# A minibinder against a nuclear transport factor 2 family protein

The target was a nuclear transport factor 2 family protein from Actinomycetes.

Target sequence: MTGTPSTREIVETFTAARGRNDADSISALLAENVEWHPPYAVRPRPFVGRDRVVKALTGGTTGPILDVDSIKREILETVVDGDTGVVRQLMTATLHSGGEYRNEYCWVYHCADGQIVRLFEYGDSLATARAGFVPLRPGE

Starting binder, 66 residues: SEKEEELEALEELEEKLYYMMVSIAYLMNKALEEDGNSELYKILEKIYDILHKQWMKVDEAIEKLQ

The predicted pose of the binder on its target:
Amino acid sequence: MTGTPSTREIVETFTAARGRNDADSISALLAENVEWHPPYAVRPRPFVGRDRVVKALTGGTTGPILDVDSIKREILETVVDGDTGVVRQLMTATLHSGGEYRNEYCWVYHCADGQIVRLFEYGDSLATARAGFVPLRPGE
Amino acid sequence: SEKEEELEALEELEEKLYYMMVSIAYLMNKALEEDGNSELYKILEKIYDILHKQWMKVDEAIEKLQ
């Protein structure tokens, strides 16, 4: 590749690298001061910085809840407008509790200079909470 | 520097508190499915709330040093 990759190339390559849990390939596509914004209810403060984001995305946030080796990610749809890419993604995994985790995520990426500078996570918040990423209280 | 060392220590603490909260939230939700009035659920809820409150204070301290 002789120039700056397109937004589509960046986000699809990144998604594939995540599917392989390939920390080096993930890291190479992230800006030094990248921000990952999980859903607000999960974490109102973004993860900031390449090393923190790589750690969080490669099992740091999921390992306590899921069998990381069971995770599968499938691109359902990619939409691009300029430097913004949106990837709809089906994730499945085995919960440590023994059940199945299934969530259709919508990832929004902002790119600059061939790298991702911000990524926003949206998904099924009920599935996220029931899996244990956010506590539920009585009456919820 | 002292400021840089304090910031690094706070960032490490923030990260550990966050991951503890994730683990406790999982246990809370599992206990809630059984019985939200159980002693187990009540203990887990208190632990989570303490961790969350401290996490917020650490997060605020990090913001002030940046």

The site on the target ran from a basic patch (R43, R45, R52 and K55), across a largely nonpolar middle (F47, T61 and I65), to a loop spanning G132 to P138. Helix 1 of the binder reached all these regions, while helix 2 met the loop and the area around R45. All structures and binding effects described here came from computation, and none was measured. Each step mutated the template, meaning the best design up to that point.

## The P135 loop and the nonpolar middle

Step 1 made A25S+M28W in helix 1. Binder A25 had rested against target V134 and P135, and M28 against P135 and R137. Predicted affinity was about the same, so the template stayed. S25 hydrogen-bonded to the backbone of G132 and V134, and W28 kept the methionine's partners. Elsewhere, binder Y41 lost its hydrogen bond to L136, L32 its contact with R137, and E15 its salt bridge to K55. Gains and losses may have cancelled.

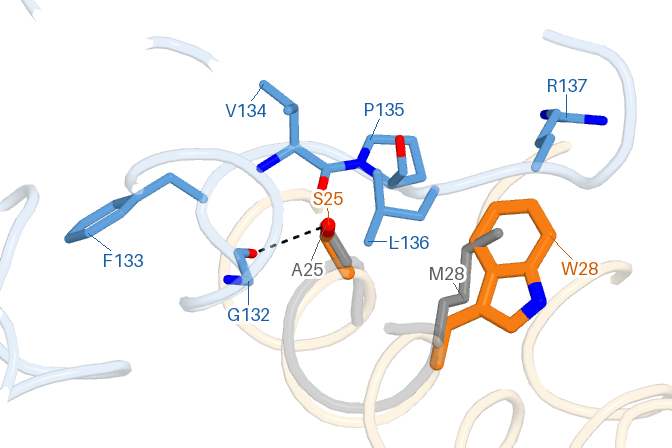
A25S+M28W beside target G132 to R137, with old side chains gray, new ones orange and target residues blue. These views use one predicted model apiece and draw its polar contacts as dashes; only those that persist from model to model count as bonds in the text.

Step 2 tried M28F alone, replacing the methionine that lay on target P135 and R137. The modelled interaction hardly changed, and M28 was retained. The complex could not be placed reliably, so the ring's contacts remained unknown.

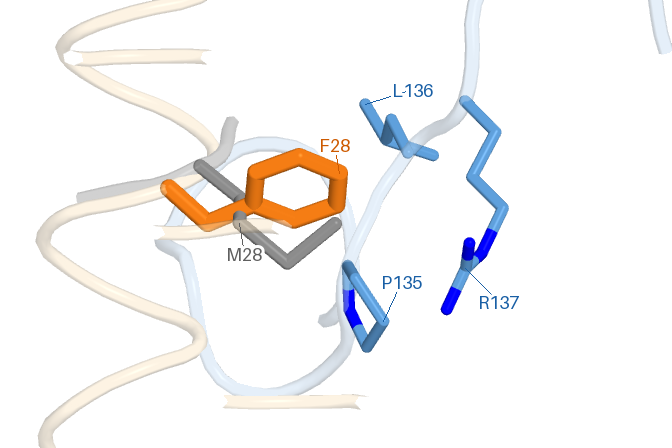
M28F near target P135, L136 and R137.

Step 3 introduced Y18F+V22I in helix 1, where Y18 had lain against target R43 and F47, and V22 against I65. Predicted affinity rose, and the pair entered the template. F18 kept the tyrosine's partners and added V42, while I22 reached T61 and P64 as well as I65. Shedding a hydroxyl and adding a carbon probably suited this nonpolar surface, though the step did not separate the mutations' effects.

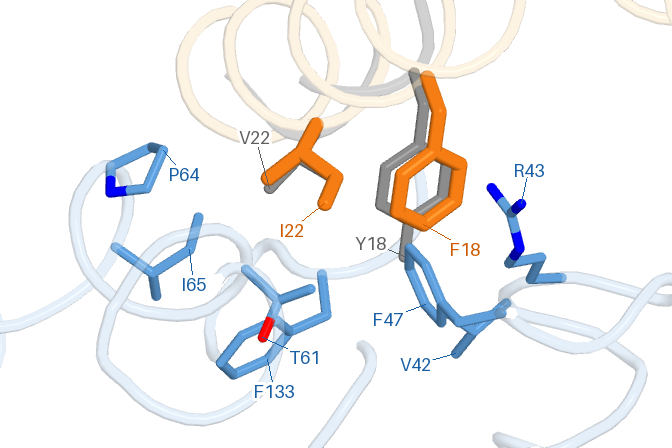
Y18F+V22I among target V42, R43, F47, T61, P64 and I65.

Step 4 was L32W, near the end of helix 1, where leucine sat against target L136, R137 and P138. The variant was a poorer predicted binder and was dropped. No dependable pose emerged to explain this, although an indole may simply have been too bulky for the leucine's place on the loop.

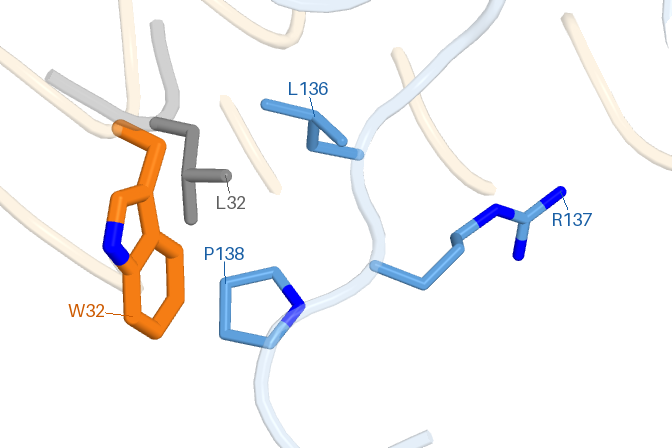
L32W beside target L136, R137 and P138.

## R45 and the surface around T61

Step 5 made D59E in helix 2, lengthening an aspartate that lay against target R45 and formed a salt bridge with it. Predicted affinity held about level, and the template kept D59. Glutamate engaged R45 in the same way, suggesting that the flexible arginine could accommodate either length of acid.

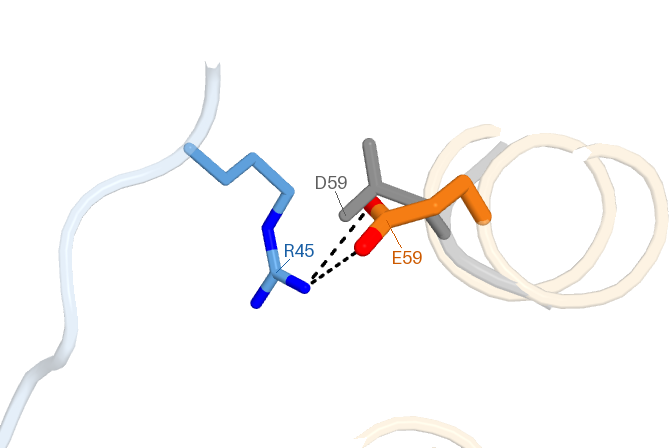
D59E next to target R45.

Step 6 tested I22L, at the helix 1 residue touching target T61, P64 and I65. The modelled interaction got stronger, and L22 was carried forward. Leucine kept T61 and exchanged the other contacts for F133, while binder E14 and W55 gained packing against R45. Leucine branches farther from the backbone than isoleucine, which may have helped it reach the aromatic ring, and it is also generally more favorable in a helix.

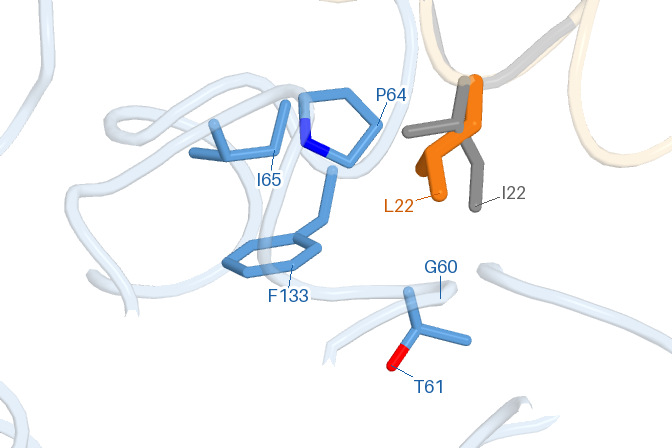
I22L among target T61, P64, I65 and F133.

## The flanking arginines and the loop backbone

Step 7 combined E14V+D49P. In helix 1, E14 had formed a salt bridge with target R43 and leaned on R45; in helix 2, D49 had paired with R137. Predicted affinity fell sharply, and neither mutation was kept. The pose was too uncertain to interpret. Both mutations removed an acid facing an arginine, and proline could also have disrupted helix 2, but their shares of the loss were unknown.

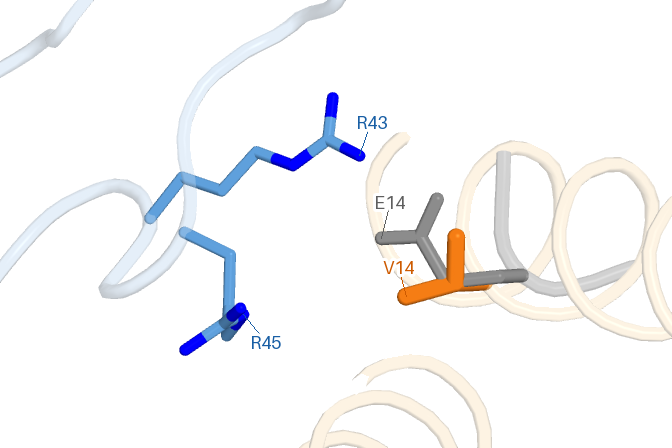
E14V near target R43 and R45.

Step 8 made A25M+I62T. Binder A25 sat against target V134 and P135, whereas I62 in helix 2 only grazed R45. This was a far poorer predicted binder, and the template stood. M25 contacted F133 and P135, but binder L22 lost F133 and N29 lost its packing on P135. T62 remained marginal. The long methionine plausibly crowded the helix away from the loop, though a cost from I62T could not be excluded.

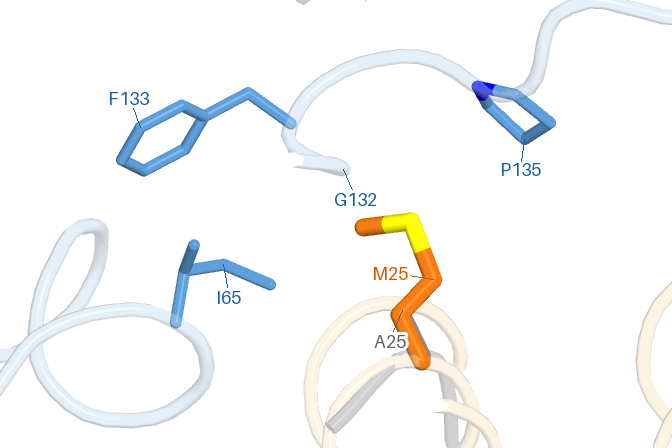
A25M near target I65, G132, F133 and P135, with the old binder laid onto the new pose.

Step 9 was D59Y, replacing the helix 2 aspartate paired with target R45. The modelled interaction got weaker, so D59 stayed. Tyrosine lay against R45 without a salt bridge, and helix 1 contacts shifted too, with binder E15 losing its bridge to R52. Fitting a large ring here may have unsettled the binder across the basic patch.

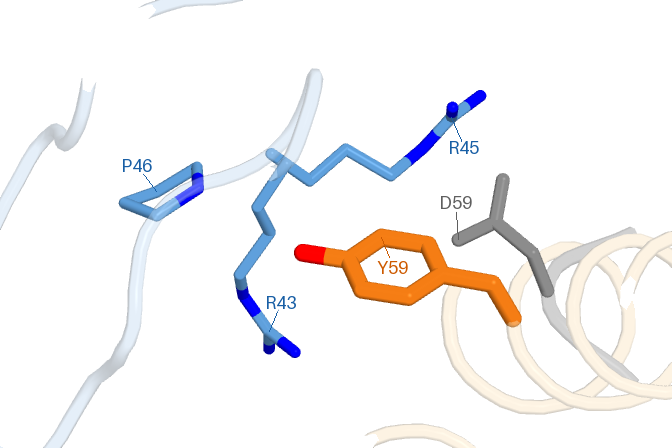
D59Y beside target R43, R45 and P46.

Step 10 introduced A25G+E45N. The alanine had touched target V134 and P135, and E45 in helix 2 had formed a salt bridge with R137. Predicted affinity fell, and the pair was discarded. G25 scarcely reached the loop, while N45 held R137 through a neutral hydrogen bond. Lost packing, glycine's tendency to loosen helices and the missing charge were all possible causes.

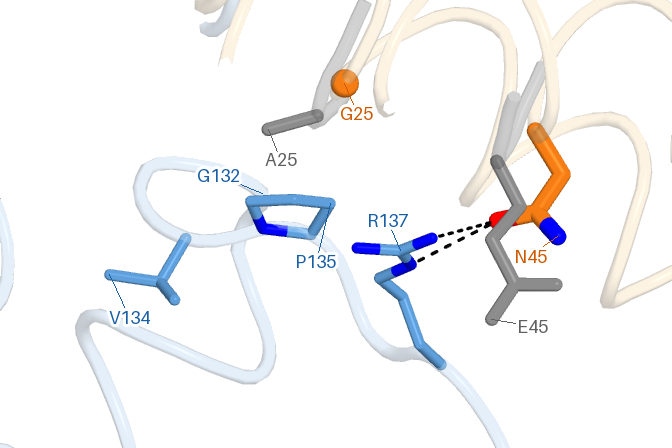
A25G+E45N with target G132, V134, P135 and R137.

Step 11 made A25S on its own, again changing the alanine against target V134 and P135. The result was a better predicted binder and became the template. Serine stayed against P135 and hydrogen-bonded to the backbone of G132 and V134. It appeared small enough for the gap while offering a hydroxyl to the loop's polar main chain. Those bonds had also formed in step 1, where M28W or the earlier template may have masked their benefit.

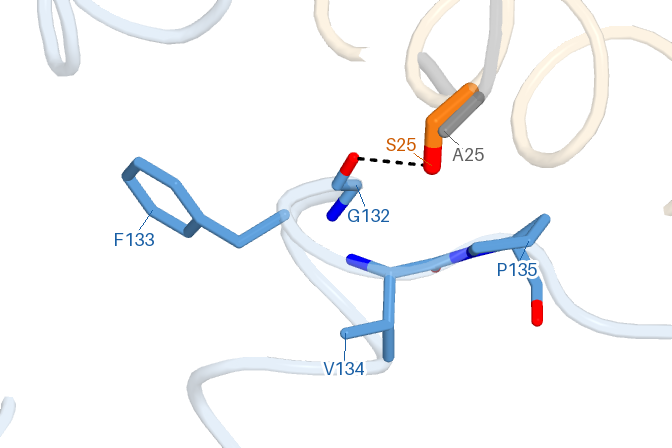
A25S beside target G132, F133, V134 and P135.

## Around F47 and the basic patch

Step 12 tried Y19V in helix 1, removing a ring that lay over target G60 and T61. Predicted affinity barely moved, and Y19 was retained. Valine made only glancing contact with G60 and P64, which suggested that the tyrosine's packing contributed little overall.

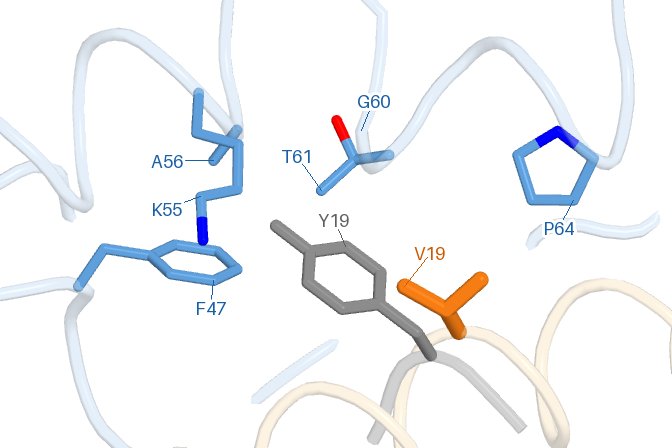
Y19V near target F47, G60, T61 and P64.

Step 13 was E15D, shortening a helix 1 acid that formed a salt bridge with target R52. Predicted affinity rose, and D15 joined the template. Aspartate bridged to R43 as well as R52 and rested against F47. Nearby, binder E14 gained a bridge to R52, Y19 reached F47, and L22 met I65. The shorter side chain probably placed its charge better between the arginines and let the helix settle more snugly.

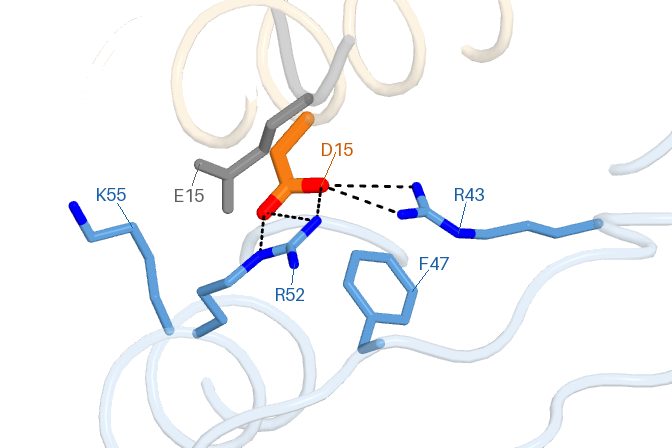
E15D among target R43, F47, R52 and K55.

Step 14 combined D15I+G36M. Binder D15 had engaged target R43, R52 and F47, while G36, in the loop between the binder's helices, only brushed P138. The modelled interaction got weaker, leaving the template unchanged. I15 lay against R52 and M36 against P138, but the aspartate's salt bridges were gone, as were those from binder E14 to R45 and R52. Lost charge pairing seemed the likely cause, although replacing a loop glycine may also have mattered.

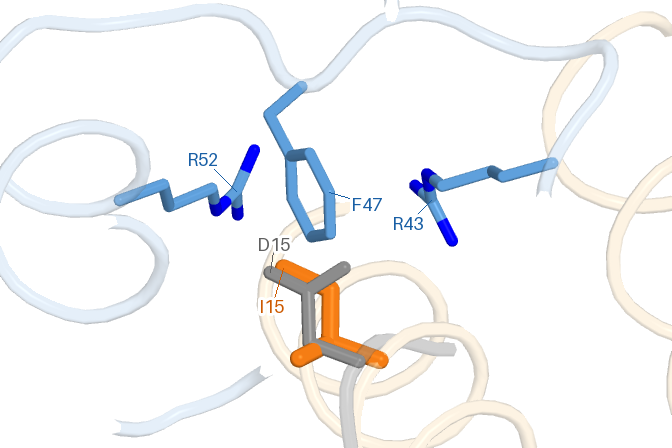
D15I with target R43, F47 and R52.

Step 15 made D59N, neutralizing the helix 2 residue that both touched target R45 and paired with its charge. Predicted affinity was essentially unchanged, and D59 remained. Asparagine kept the packing without the salt bridge. That bridge therefore looked dispensable, and the result for D59Y was more plausibly due to bulk than to lost charge.

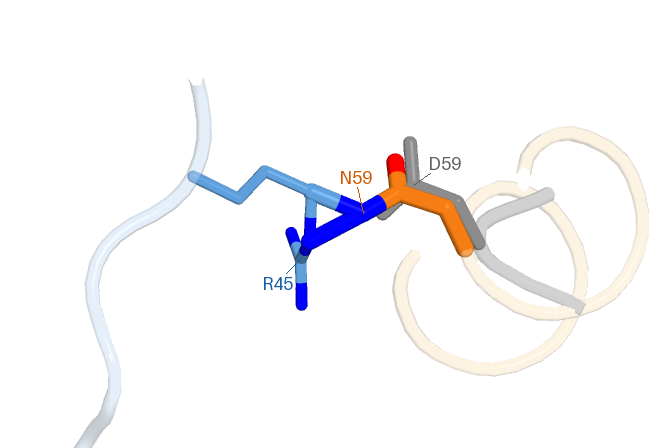
D59N next to target R45.

## Along helix 1, facing P64, S97 and R52

Step 16 tested S23T, at a binder serine that only skimmed target P64. The variant was neither a better nor a poorer predicted binder and was not adopted. Threonine made equally little contact, so its extra methyl group apparently found nothing useful to cover.

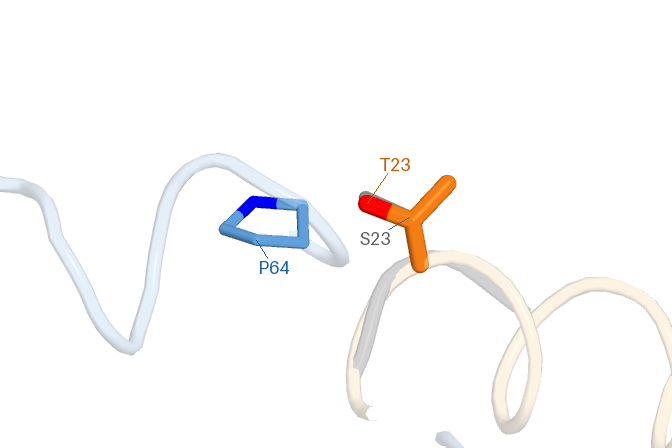
S23T near target P64.

Step 17 was K30E, reversing the charge of a binder lysine that rested on target S97. The modelled interaction stayed about as strong, and the template kept K30. Glutamate hardly reached S97, suggesting that neither this peripheral contact nor the charge mattered much.

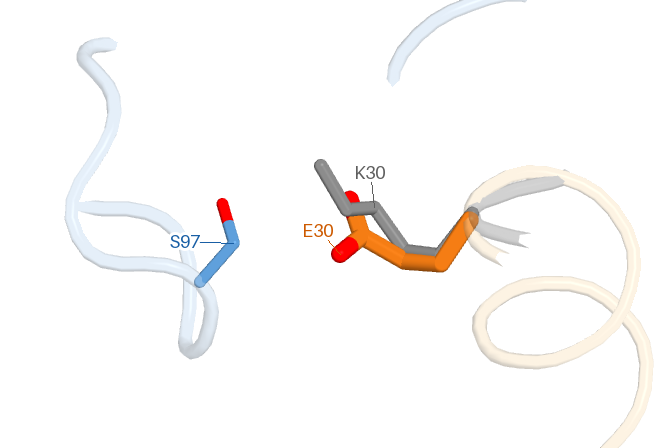
K30E beside target S97.

Step 18 made D15T, replacing the binder aspartate that bridged target R43 and R52 and touched F47. Predicted affinity fell, so D15 stayed. Threonine only grazed F47 and R52, and binder E14 lost its bridge to R52. As a lone mutation, this supported the inference from step 14 that charge mattered at position 15, although threonine and isoleucine also share branching near the backbone that may have fitted poorly.

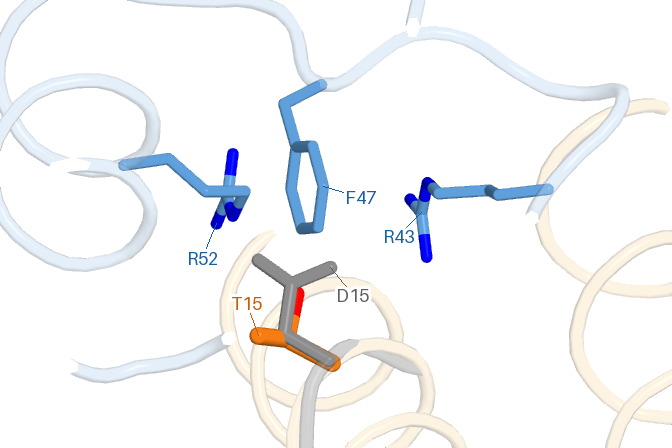
D15T with target R43, F47 and R52.

## The whole interface

The best design was the template established in step 13. It carried E15D+Y18F+V22L+A25S relative to the starting sequence and was a far better predicted binder, with a confidently modelled interface.

Final binder sequence: SEKEEELEALEELEDKLFYMMLSISYLMNKALEEDGNSELYKILEKIYDILHKQWMKVDEAIEKLQ

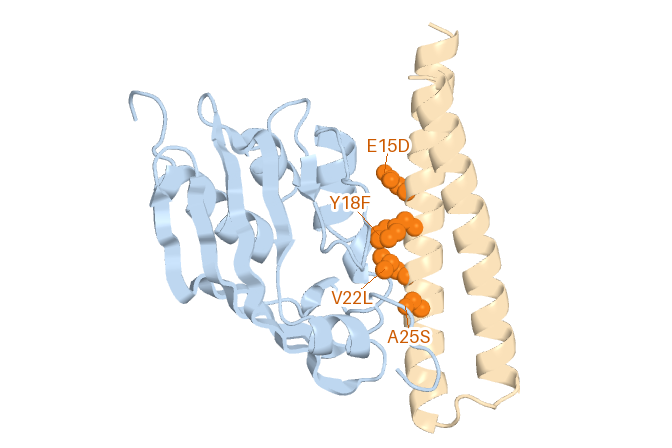
The final complex, with the target pale blue, the binder pale orange and side chains that differ from the start shown as orange spheres.

At the target's basic patch, the predictions favored a cluster of binder acids, E11, E14 and D15, facing R43, R45 and R52. Position 15 gave the clearest evidence, with the short aspartate preferred. In the middle, they favored hydrophobic side chains: leucine at 22 against T61, P64, I65 and F133, and phenylalanine at 18 against V42, R43 and F47, though Y18F was never tested alone.

Along the target loop, the predictions favored a small hydrogen-bonding residue, serine, at 25. Binder N29 and Y41, neither of them mutated, also bonded to the loop's backbone. L32 supplied nonpolar packing, and E45 and D49 paired with target R137. Binder positions 19, 23, 28 and 30 tolerated the substitutions tried, and 59 accepted glutamate or asparagine.

The predictions argued against threonine at 15, tryptophan at 32 and tyrosine at 59. Less certainly, because these mutations came in pairs, they also argued against methionine or glycine at 25, isoleucine at 15, proline within helix 2, and removing the acids at 14, 45 and 49.